Target, a SnoaL-like domain-containing protein from Actinomycetes: MTTSNRRALLLSASIATGAALGLSTTASPGHAGPPGTPDGSPGGGRGRGREERNRQLVMAAFARQNSGGSFYDILADDVRWSIVNGRTYDSRAEFLAEGSAPILDRLRTILRMRPLQVWTDGDTVIVHFEADAVALDGLAYHNEYCWILRMRANQVFRVHAFLDMVAVANLVDRVKLPAGR

Starting design, a 65-residue minibinder: MDEEEARKEVEALAFIARMMVRDPDTDEKELRNMERYLELMKADLPAYEKYAQQLIELVRRRRRQ

Modelled complex:
Amino acid sequence: MTTSNRRALLLSASIATGAALGLSTTASPGHAGPPGTPDGSPGGGRGRGREERNRQLVMAAFARQNSGGSFYDILADDVRWSIVNGRTYDSRAEFLAEGSAPILDRLRTILRMRPLQVWTDGDTVIVHFEADAVALDGLAYHNEYCWILRMRANQVFRVHAFLDMVAVANLVDRVKLPAGR
Amino acid sequence: MDEEEARKEVEALAFIARMMVRDPDTDEKELRNMERYLELMKADLPAYEKYAQQLIELVRRRRRQ
């Protein structure tokens, strides 16, 4: 079942955590930044505009994933993606083919990605999220992730991905892909 | 289609597009990437096609400056 076919199959109910994606960024008053920030013009307003843009771009990408599109559309073509205790991929194409596909191709449903908490610091966005799907064998795939995303020009160009690799190994071991994939 | 997730994407991209076109520091590469995201949104979310097109035109007008 291809990714596009999965979109047609996943007209299921929305996740109740939609409000969590709409989390207000209001009260993170990291006011004035640290005391070491030079007086006179920290530039915080301009930097806060870019931080908010980065946050919203990442949240839009999660919403896109959850509505049947792809989170990975936000990746620069030359993104570098590193997985804890795993490989580093040196392009979007390589990551999609060899990093994400081994998981996604074993799923009957889209991989729903539910953000639990999001932090920003300049051009860095950190997302702690849970992910859920039904695998091709009808059993659940569940995982918990932390992605450290570096932003540039409204794209993600560097990722450090932390996740439960035991869950990945279980999925890969129990769900075999058809020959010729 | 998850309608709530679609609304979240649309609201976020609309917010960003409007902010970017008003920000004099937004550069061409940022605008180009934003236009691409809006085109993807338009293609994938038929219910929002006209709105997405309005946002695309907003970004294009800024790019011509």
């Amino acid at each position: 079942m291809t990714t596009s076919n999965r979109r047609a199959l996943l007209l299921s109910a929305s996740i109740a955590t939609g409000a969590a994606l709409g989390l207000s960024t209001t009260a993170s008053p990291g006011h004035a930044g640290p005391p070491g920030t030079p007086d006179g013009s920290p530039g915080g307003g301009r930097g806060r505009g870019r931080e908010e843009r980065n946050r919203q771009l990442v949240m839009a990408a999660f919403a896109r994933q959850n509505s049947g599109g792809s989170f990975y559309d936000i990746l620069a073509d030359d993104v570098r993606w590193s997985i804890v205790n795993g490989r580093t991929y040196d392009s979007r194409a390589e990551f999609l083919a060899e990093g994400s596909a081994p998981i996604l191709d074993r799923l009957r449903t889209i991989l729903r990605m539910r953000p639990l908490q999001v932090w920003t610091d300049g051009d860095t966005v950190i997302v702690h999220f849970e992910a859920d799907a039904v695998a091709l064998d009808g059993l659940a795939y569940h995982n918990e992730y932390c992605w450290i995303l570096r932003m540039r020009a409204n794209q993600v160009f560097r990722v450090h991905a932390f996740l439960d690799m035991v869950a990945v190994a279980n999925l890969v071991d129990r769900v075999k892909l058809p020959a010729g994939r | 289609m998850d309608e709530e997730e679609a609304r979240k994407e649309v609201e976020a991209l609309a917010f960003i597009a409007r902010m970017m076109v008003r920000d004099p520091d937004t550069d061409e590469k940022e605008l180009r990437n934003m236009e691409r995201y809006l085109e993807l949104m338009k293609a994938d979310l038929p219910a929002y096609e006209k709105y997405a097109q309005q946002l695309i035109e907003l970004v294009r007008r800024r790019r011509r400056q």

The site was a largely helical, arginine-rich surface. The binder's first helix lay along target Arg53, Gln56, Leu57, Ala60 and Arg64, while its second reached from target Ala153, Asn154 and Gln155 across to Asp73 and Ile74. All structures and effects on binding described here were computed, not measured. Each round was made from, and compared with, the best design so far, called the reference.

Round 1 made Y37L in the second helix, where Tyr37 rested against target Leu57, Ile74 and Asn154 and hydrogen-bonded to the Asn154 backbone. Predicted binding was weaker. Leucine only grazed those residues and Asp73, and the binder shifted. It probably lacked both the reach of the ring and the hydroxyl needed to engage the backbone.

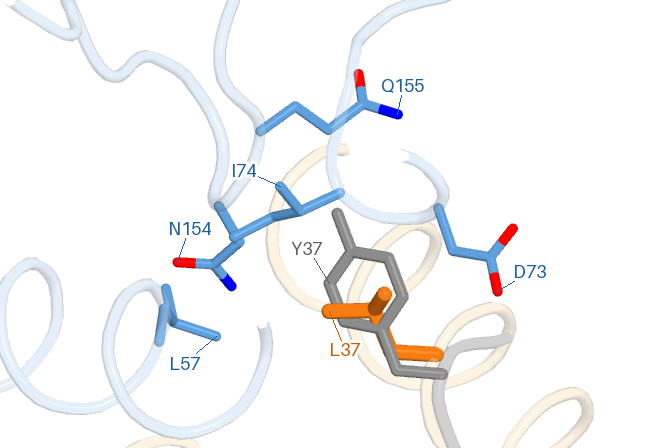
Y37L beside target Leu57, Asp73, Ile74, Asn154 and Gln155, with the old side chain gray, the new one orange and target residues blue. In every panel, a dashed line is a polar contact in that particular model; a bond that most other predictions lack is treated as absent in the text.

In round 2, M41Q replaced a second-helix methionine that just brushed target Arg64. The variant ranked far worse. Glutamine made the same marginal contact, but the pose moved, bringing binder Asp44 near the like-charged target Asp73. The direct contact does not explain so large a loss; methionine may have supported the binder's own packing.

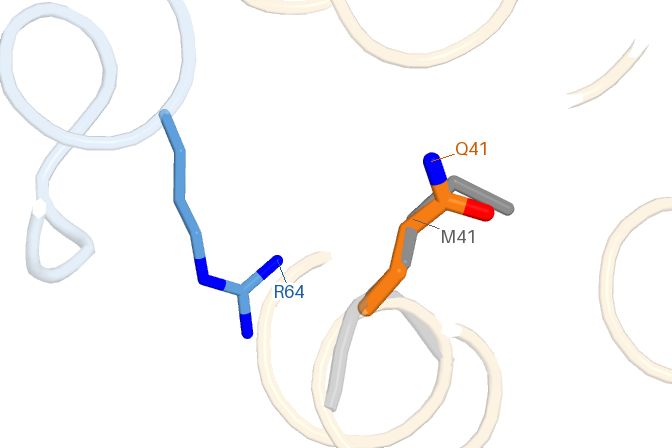
M41Q near target Arg64, with the old binder laid onto the new pose.

Round 3 combined K8E and D44E. Lys8, in the first helix, lightly touched target Ala63, and Asp44, in the second, formed a salt bridge with target Arg64. The predicted loss was large, and the binder could not be placed with confidence. Either the charge reversal or the longer acidic side chain could have been responsible.

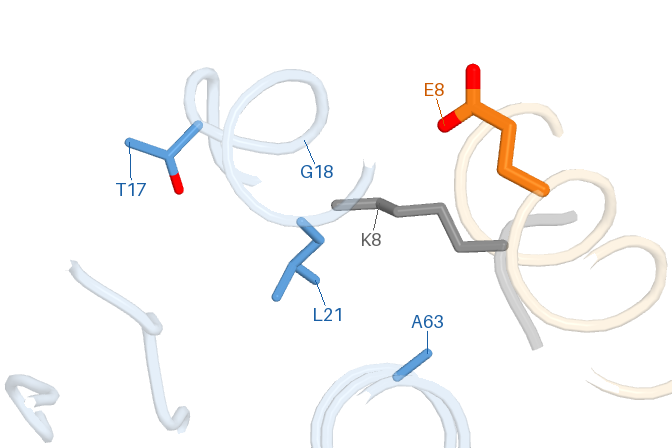
K8E laid onto the earlier pose, with target Thr17, Gly18, Leu21 and Ala63.

Round 4 paired D25N, at a loop aspartate salt-bridged to target Arg46, with L40H, at a second-helix leucine lying against target Asp73. This was a far poorer predicted binder, with no reliable pose. The substitutions removed a complementary charge and made a packing residue more polar, but their effects could not be separated.

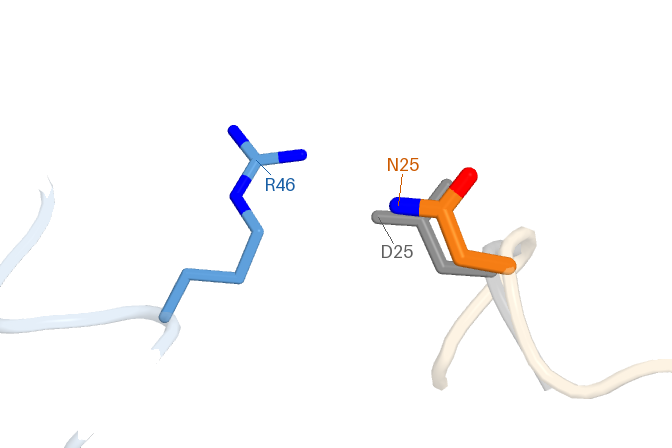
D25N laid onto the earlier pose, with target Arg46.

E30D, in round 5, shortened a second-helix glutamate that formed a salt bridge with target Arg53, lay against Ala153 and Asn154, and shared a backbone hydrogen bond with the latter. Predicted binding was much weaker, and no dependable pose emerged. Since aspartate kept the charge, glutamate's extra reach or its greater preference for helices probably mattered.

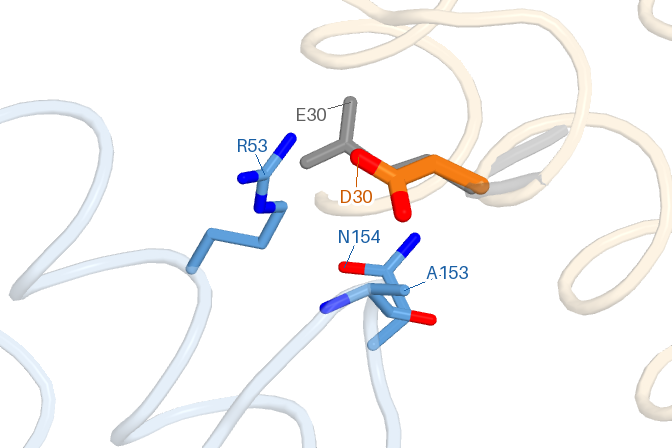
E30D laid onto the earlier pose, with target Arg53, Ala153 and Asn154.

Round 6 introduced E5P and M41F. Glu5, early in the first helix, sat against target Asn66 and Ser67, while Met41 skimmed target Arg64. The design ranked far worse, and its placement was uncertain. Proline may have disturbed the helix, or the rigid phenylalanine ring may have fitted badly where a flexible methionine had been.

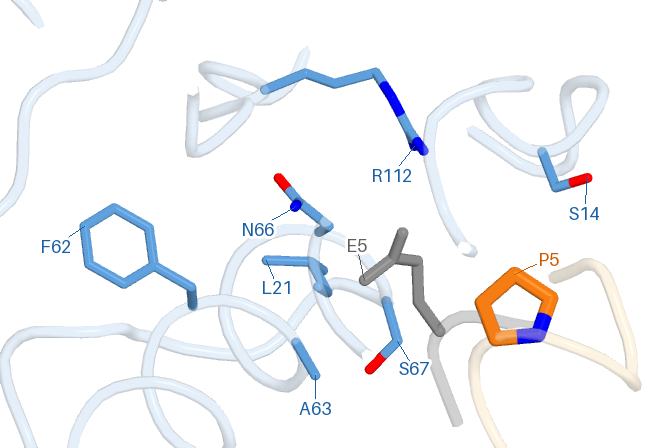
E5P laid onto the earlier pose, with target Ser14, Leu21, Phe62, Ala63, Asn66, Ser67 and Arg112.

Round 7 tested N33M. In the second helix, Asn33 hydrogen-bonded to the backbone of target Ala153 and leaned on Gln155. A large predicted loss followed, leaving the starting design as the reference. There was no trustworthy pose to inspect, but a methionine side chain cannot donate a hydrogen bond, so the loss of that anchor is a plausible cause.

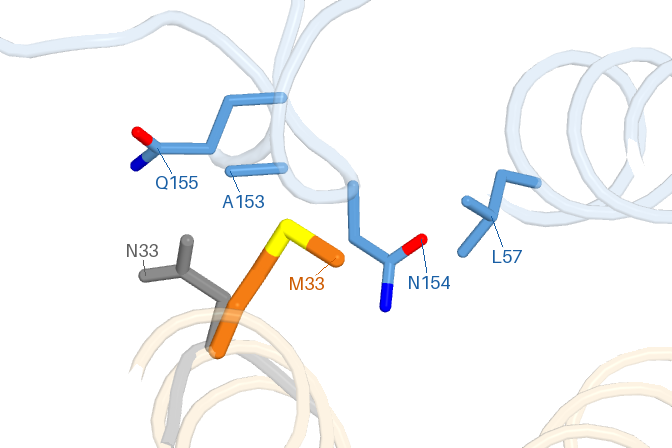
N33M laid onto the earlier pose, with target Leu57, Ala153, Asn154 and Gln155.

Round 8 made two substitutions in the second helix, K29E and D44S. Lys29 lay against target Ala153, and Asp44 paired with target Arg64. The modelled interface improved, and this design became the reference. In a shifted pose, Glu29 still met Ala153, and Ser44 held Arg64 through a hydrogen bond. Exchanging lysine for an acid may have suited the basic surface, and serine may have eased repulsion from target Asp73, but neither change was tested alone.

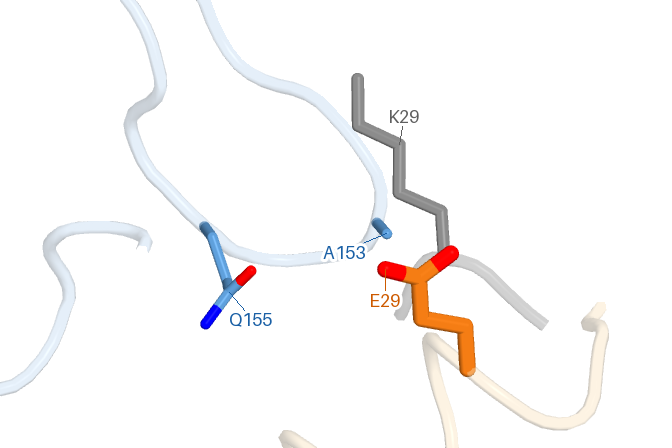
K29E beside target Ala153 and Gln155.

In round 9, M20D changed a first-helix methionine that rested on target Arg53 and Asn154. Predicted binding was stronger, and the substitution was carried forward with K29E and D44S. Asp20 formed salt bridges with target Arg50 and Arg53 and a hydrogen bond with Asn154; the pose adjusted, and binder Asp23 settled against Arg53. A carboxylate probably matched this polar, positive patch better than methionine did, though it need not be the only way to improve on it.

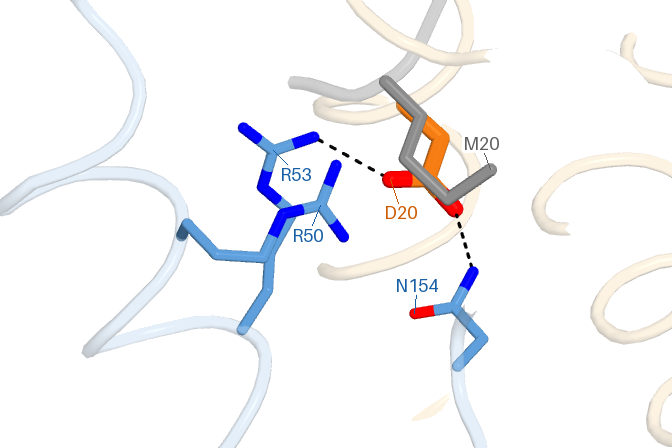
M20D beside target Arg50, Arg53 and Asn154.

Round 10 combined D23M and E30V. In the new reference, the loop residue Asp23 was salt-bridged to target Arg53, while Glu30 now paired with target Arg50 and kept its Ala153 contact and backbone hydrogen bond to Asn154. The modelled interface deteriorated sharply. Met23 found no steady partner, and Val30 retained only the Ala153 contact. Removing acids from beside the arginines was the likely cause, with each one's share unknown.

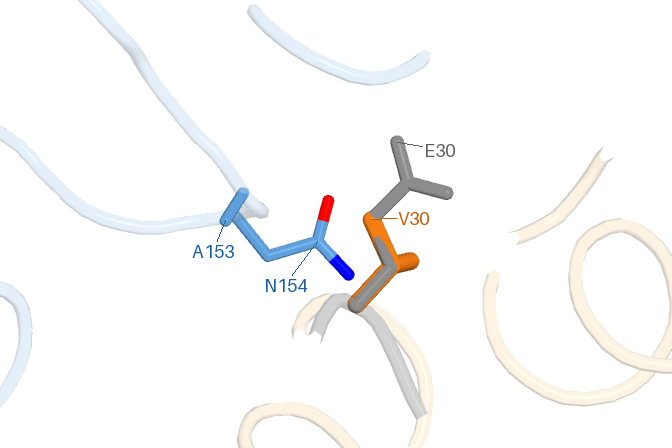
E30V near target Ala153 and Asn154, with the old binder laid onto the new pose.

M1F, in round 11, altered the binder's first residue, which scarcely reached target Ser67. Predicted binding was essentially unchanged, and the reference stood. Phe1 made no consistent contact, although binder Glu5 gained a hydrogen bond to target Asn66. The end of the chain probably offered the ring little to lie against.

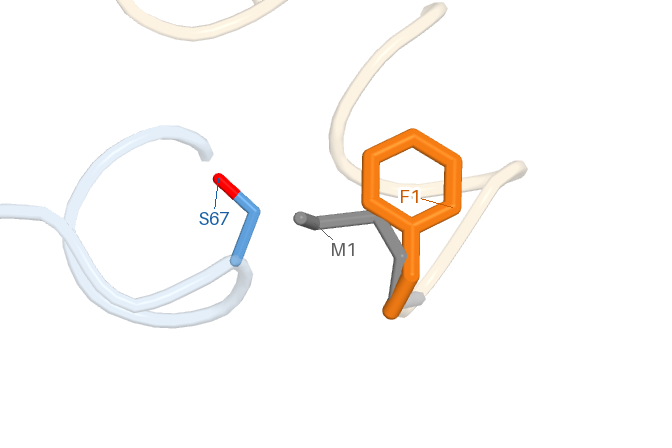
M1F near target Ser67.

Round 12 changed neighbours in the first helix with M19Q and D20I. Met19 lay against target Arg53, and Asp20 engaged target Arg50, Arg53 and Asn154. The variant ranked about the same and was not kept. Gln19 stayed against Arg53 and added a hydrogen bond to it, whereas Ile20 only grazed Arg53 and Asn154, and binder Asp23 lost its packing against Arg53. The new bond may have offset the lost salt bridges, or part of the earlier gain may have come simply from removing Met20.

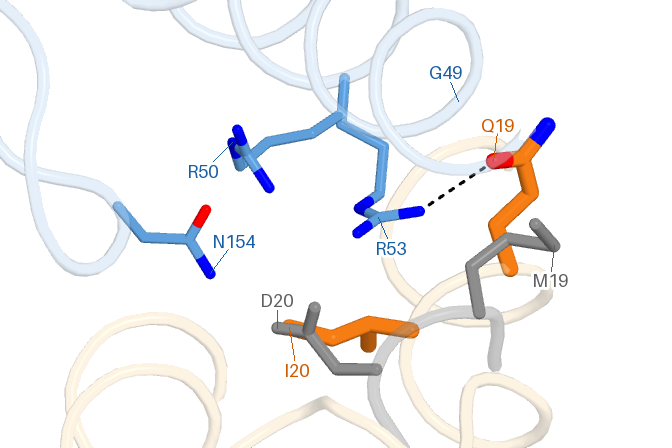
D20I and M19Q beside target Gly49, Arg50, Arg53 and Asn154.

Round 13 made E29S and E30K. Both glutamates touched target Ala153, and Glu30 also had its salt bridge to Arg50 and backbone bond to Asn154. The result was a poorer predicted binder. Ser29 hardly reached Ala153, while Lys30 kept the backbone bond and lay against Ala153 and Asn154 but brought a positive charge close to target Arg53. Binder Asp23 no longer packed against that arginine. Repulsion plausibly contributed, as may the smaller side chain at position 29.

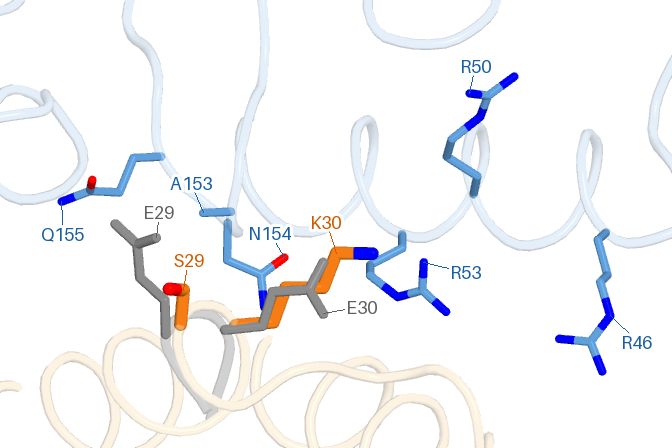
E30K and E29S with target Arg46, Arg50, Arg53, Ala153, Asn154 and Gln155.

In round 14, E9N replaced a first-helix glutamate that lay along target Arg64 and formed a salt bridge with it, and L40I replaced the leucine against target Asp73. Predicted binding was far weaker. Asn9 met target Ala63 instead, Ile40 still touched Asp73, and farther away binder Met19 and Asp23 lost their hold on target Arg53. The missing Arg64 salt bridge is a reasonable suspect, but the β-branched isoleucine could also have unsettled the second helix.

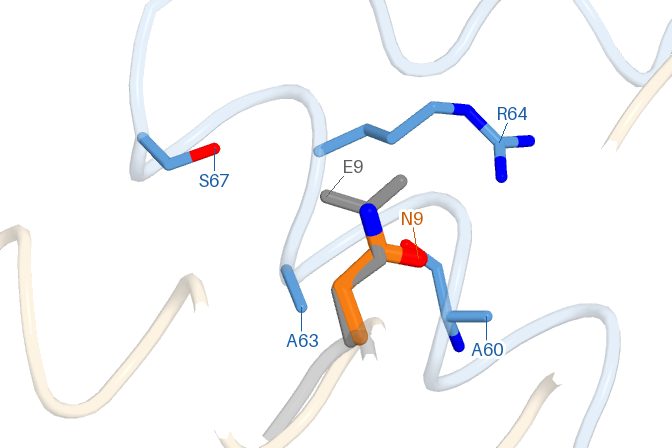
E9N beside target Ala60, Ala63, Arg64 and Ser67.

Round 15 applied D23W and E30Q to the acids paired with target Arg53 and Arg50, respectively. The design ranked far worse and could not be positioned reliably. Glutamine preserves glutamate's length without its charge, so lost attraction is a likely factor, though a bulky tryptophan in the loop may also have interfered.

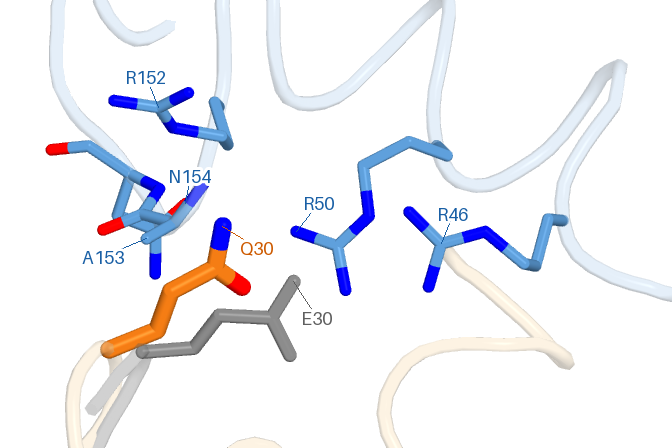
E30Q laid onto the earlier pose, with target Arg46, Arg50, Arg152, Ala153 and Asn154.

Round 16 made M19G, removing a first-helix side chain that rested on target Arg53. There was no clear predicted gain or loss, and the reference was retained. Gly19 made only faint contact with Arg53, which suggests that the methionine's packing had contributed little.

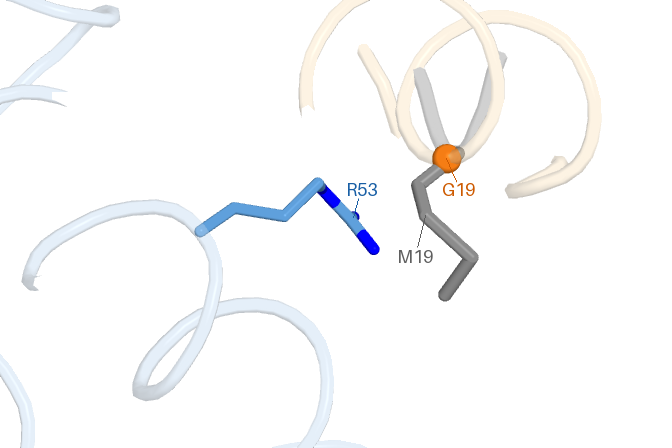
M19G beside target Arg53.

The best design overall came from round 9. It carried M20D, K29E and D44S, had a confidently modelled interface and ranked far better than the start.

Final design: MDEEEARKEVEALAFIARMDVRDPDTDEEELRNMERYLELMKASLPAYEKYAQQLIELVRRRRRQ

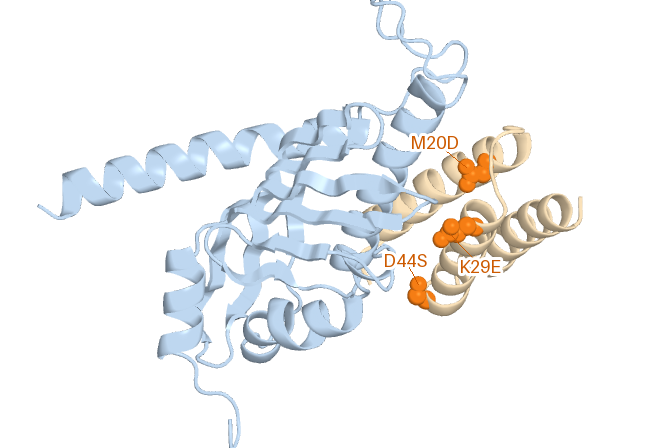
The final complex, with the target pale blue, the binder pale orange and the side chains changed by M20D, K29E and D44S as orange spheres.

Against this target, the predictions favor acidic side chains facing the arginines around a compact nonpolar centre. Binder Asp20, Asp23 and Glu30 served target Arg50 and Arg53, while Glu9 served Arg64. Position 30 appeared to need glutamate, since every variant that changed it ranked worse, even with aspartate alone. Position 20 preferred aspartate to methionine, but tolerated isoleucine alongside Gln19. Glu29 and the small, polar Ser44 were favored as a pair.

In the centre, the predictions favor keeping the aromatic Tyr37 against target Leu57 and Ile74, with it and Asn33 hydrogen-bonding to the target backbone at Asn154 and Ala153, respectively. Binder Ala12, Leu13, Phe15 and Ile16 supplied nonpolar packing but were never varied, and Met41 was best left alone despite its slight contact. Positions 1 and 19 looked permissive. The changes to avoid are those that strip away the backbone hydrogen bonds, shorten Glu30 or, judging from paired substitutions, remove the acids at positions 9, 23 and 30 or put a positive charge beside target Arg53.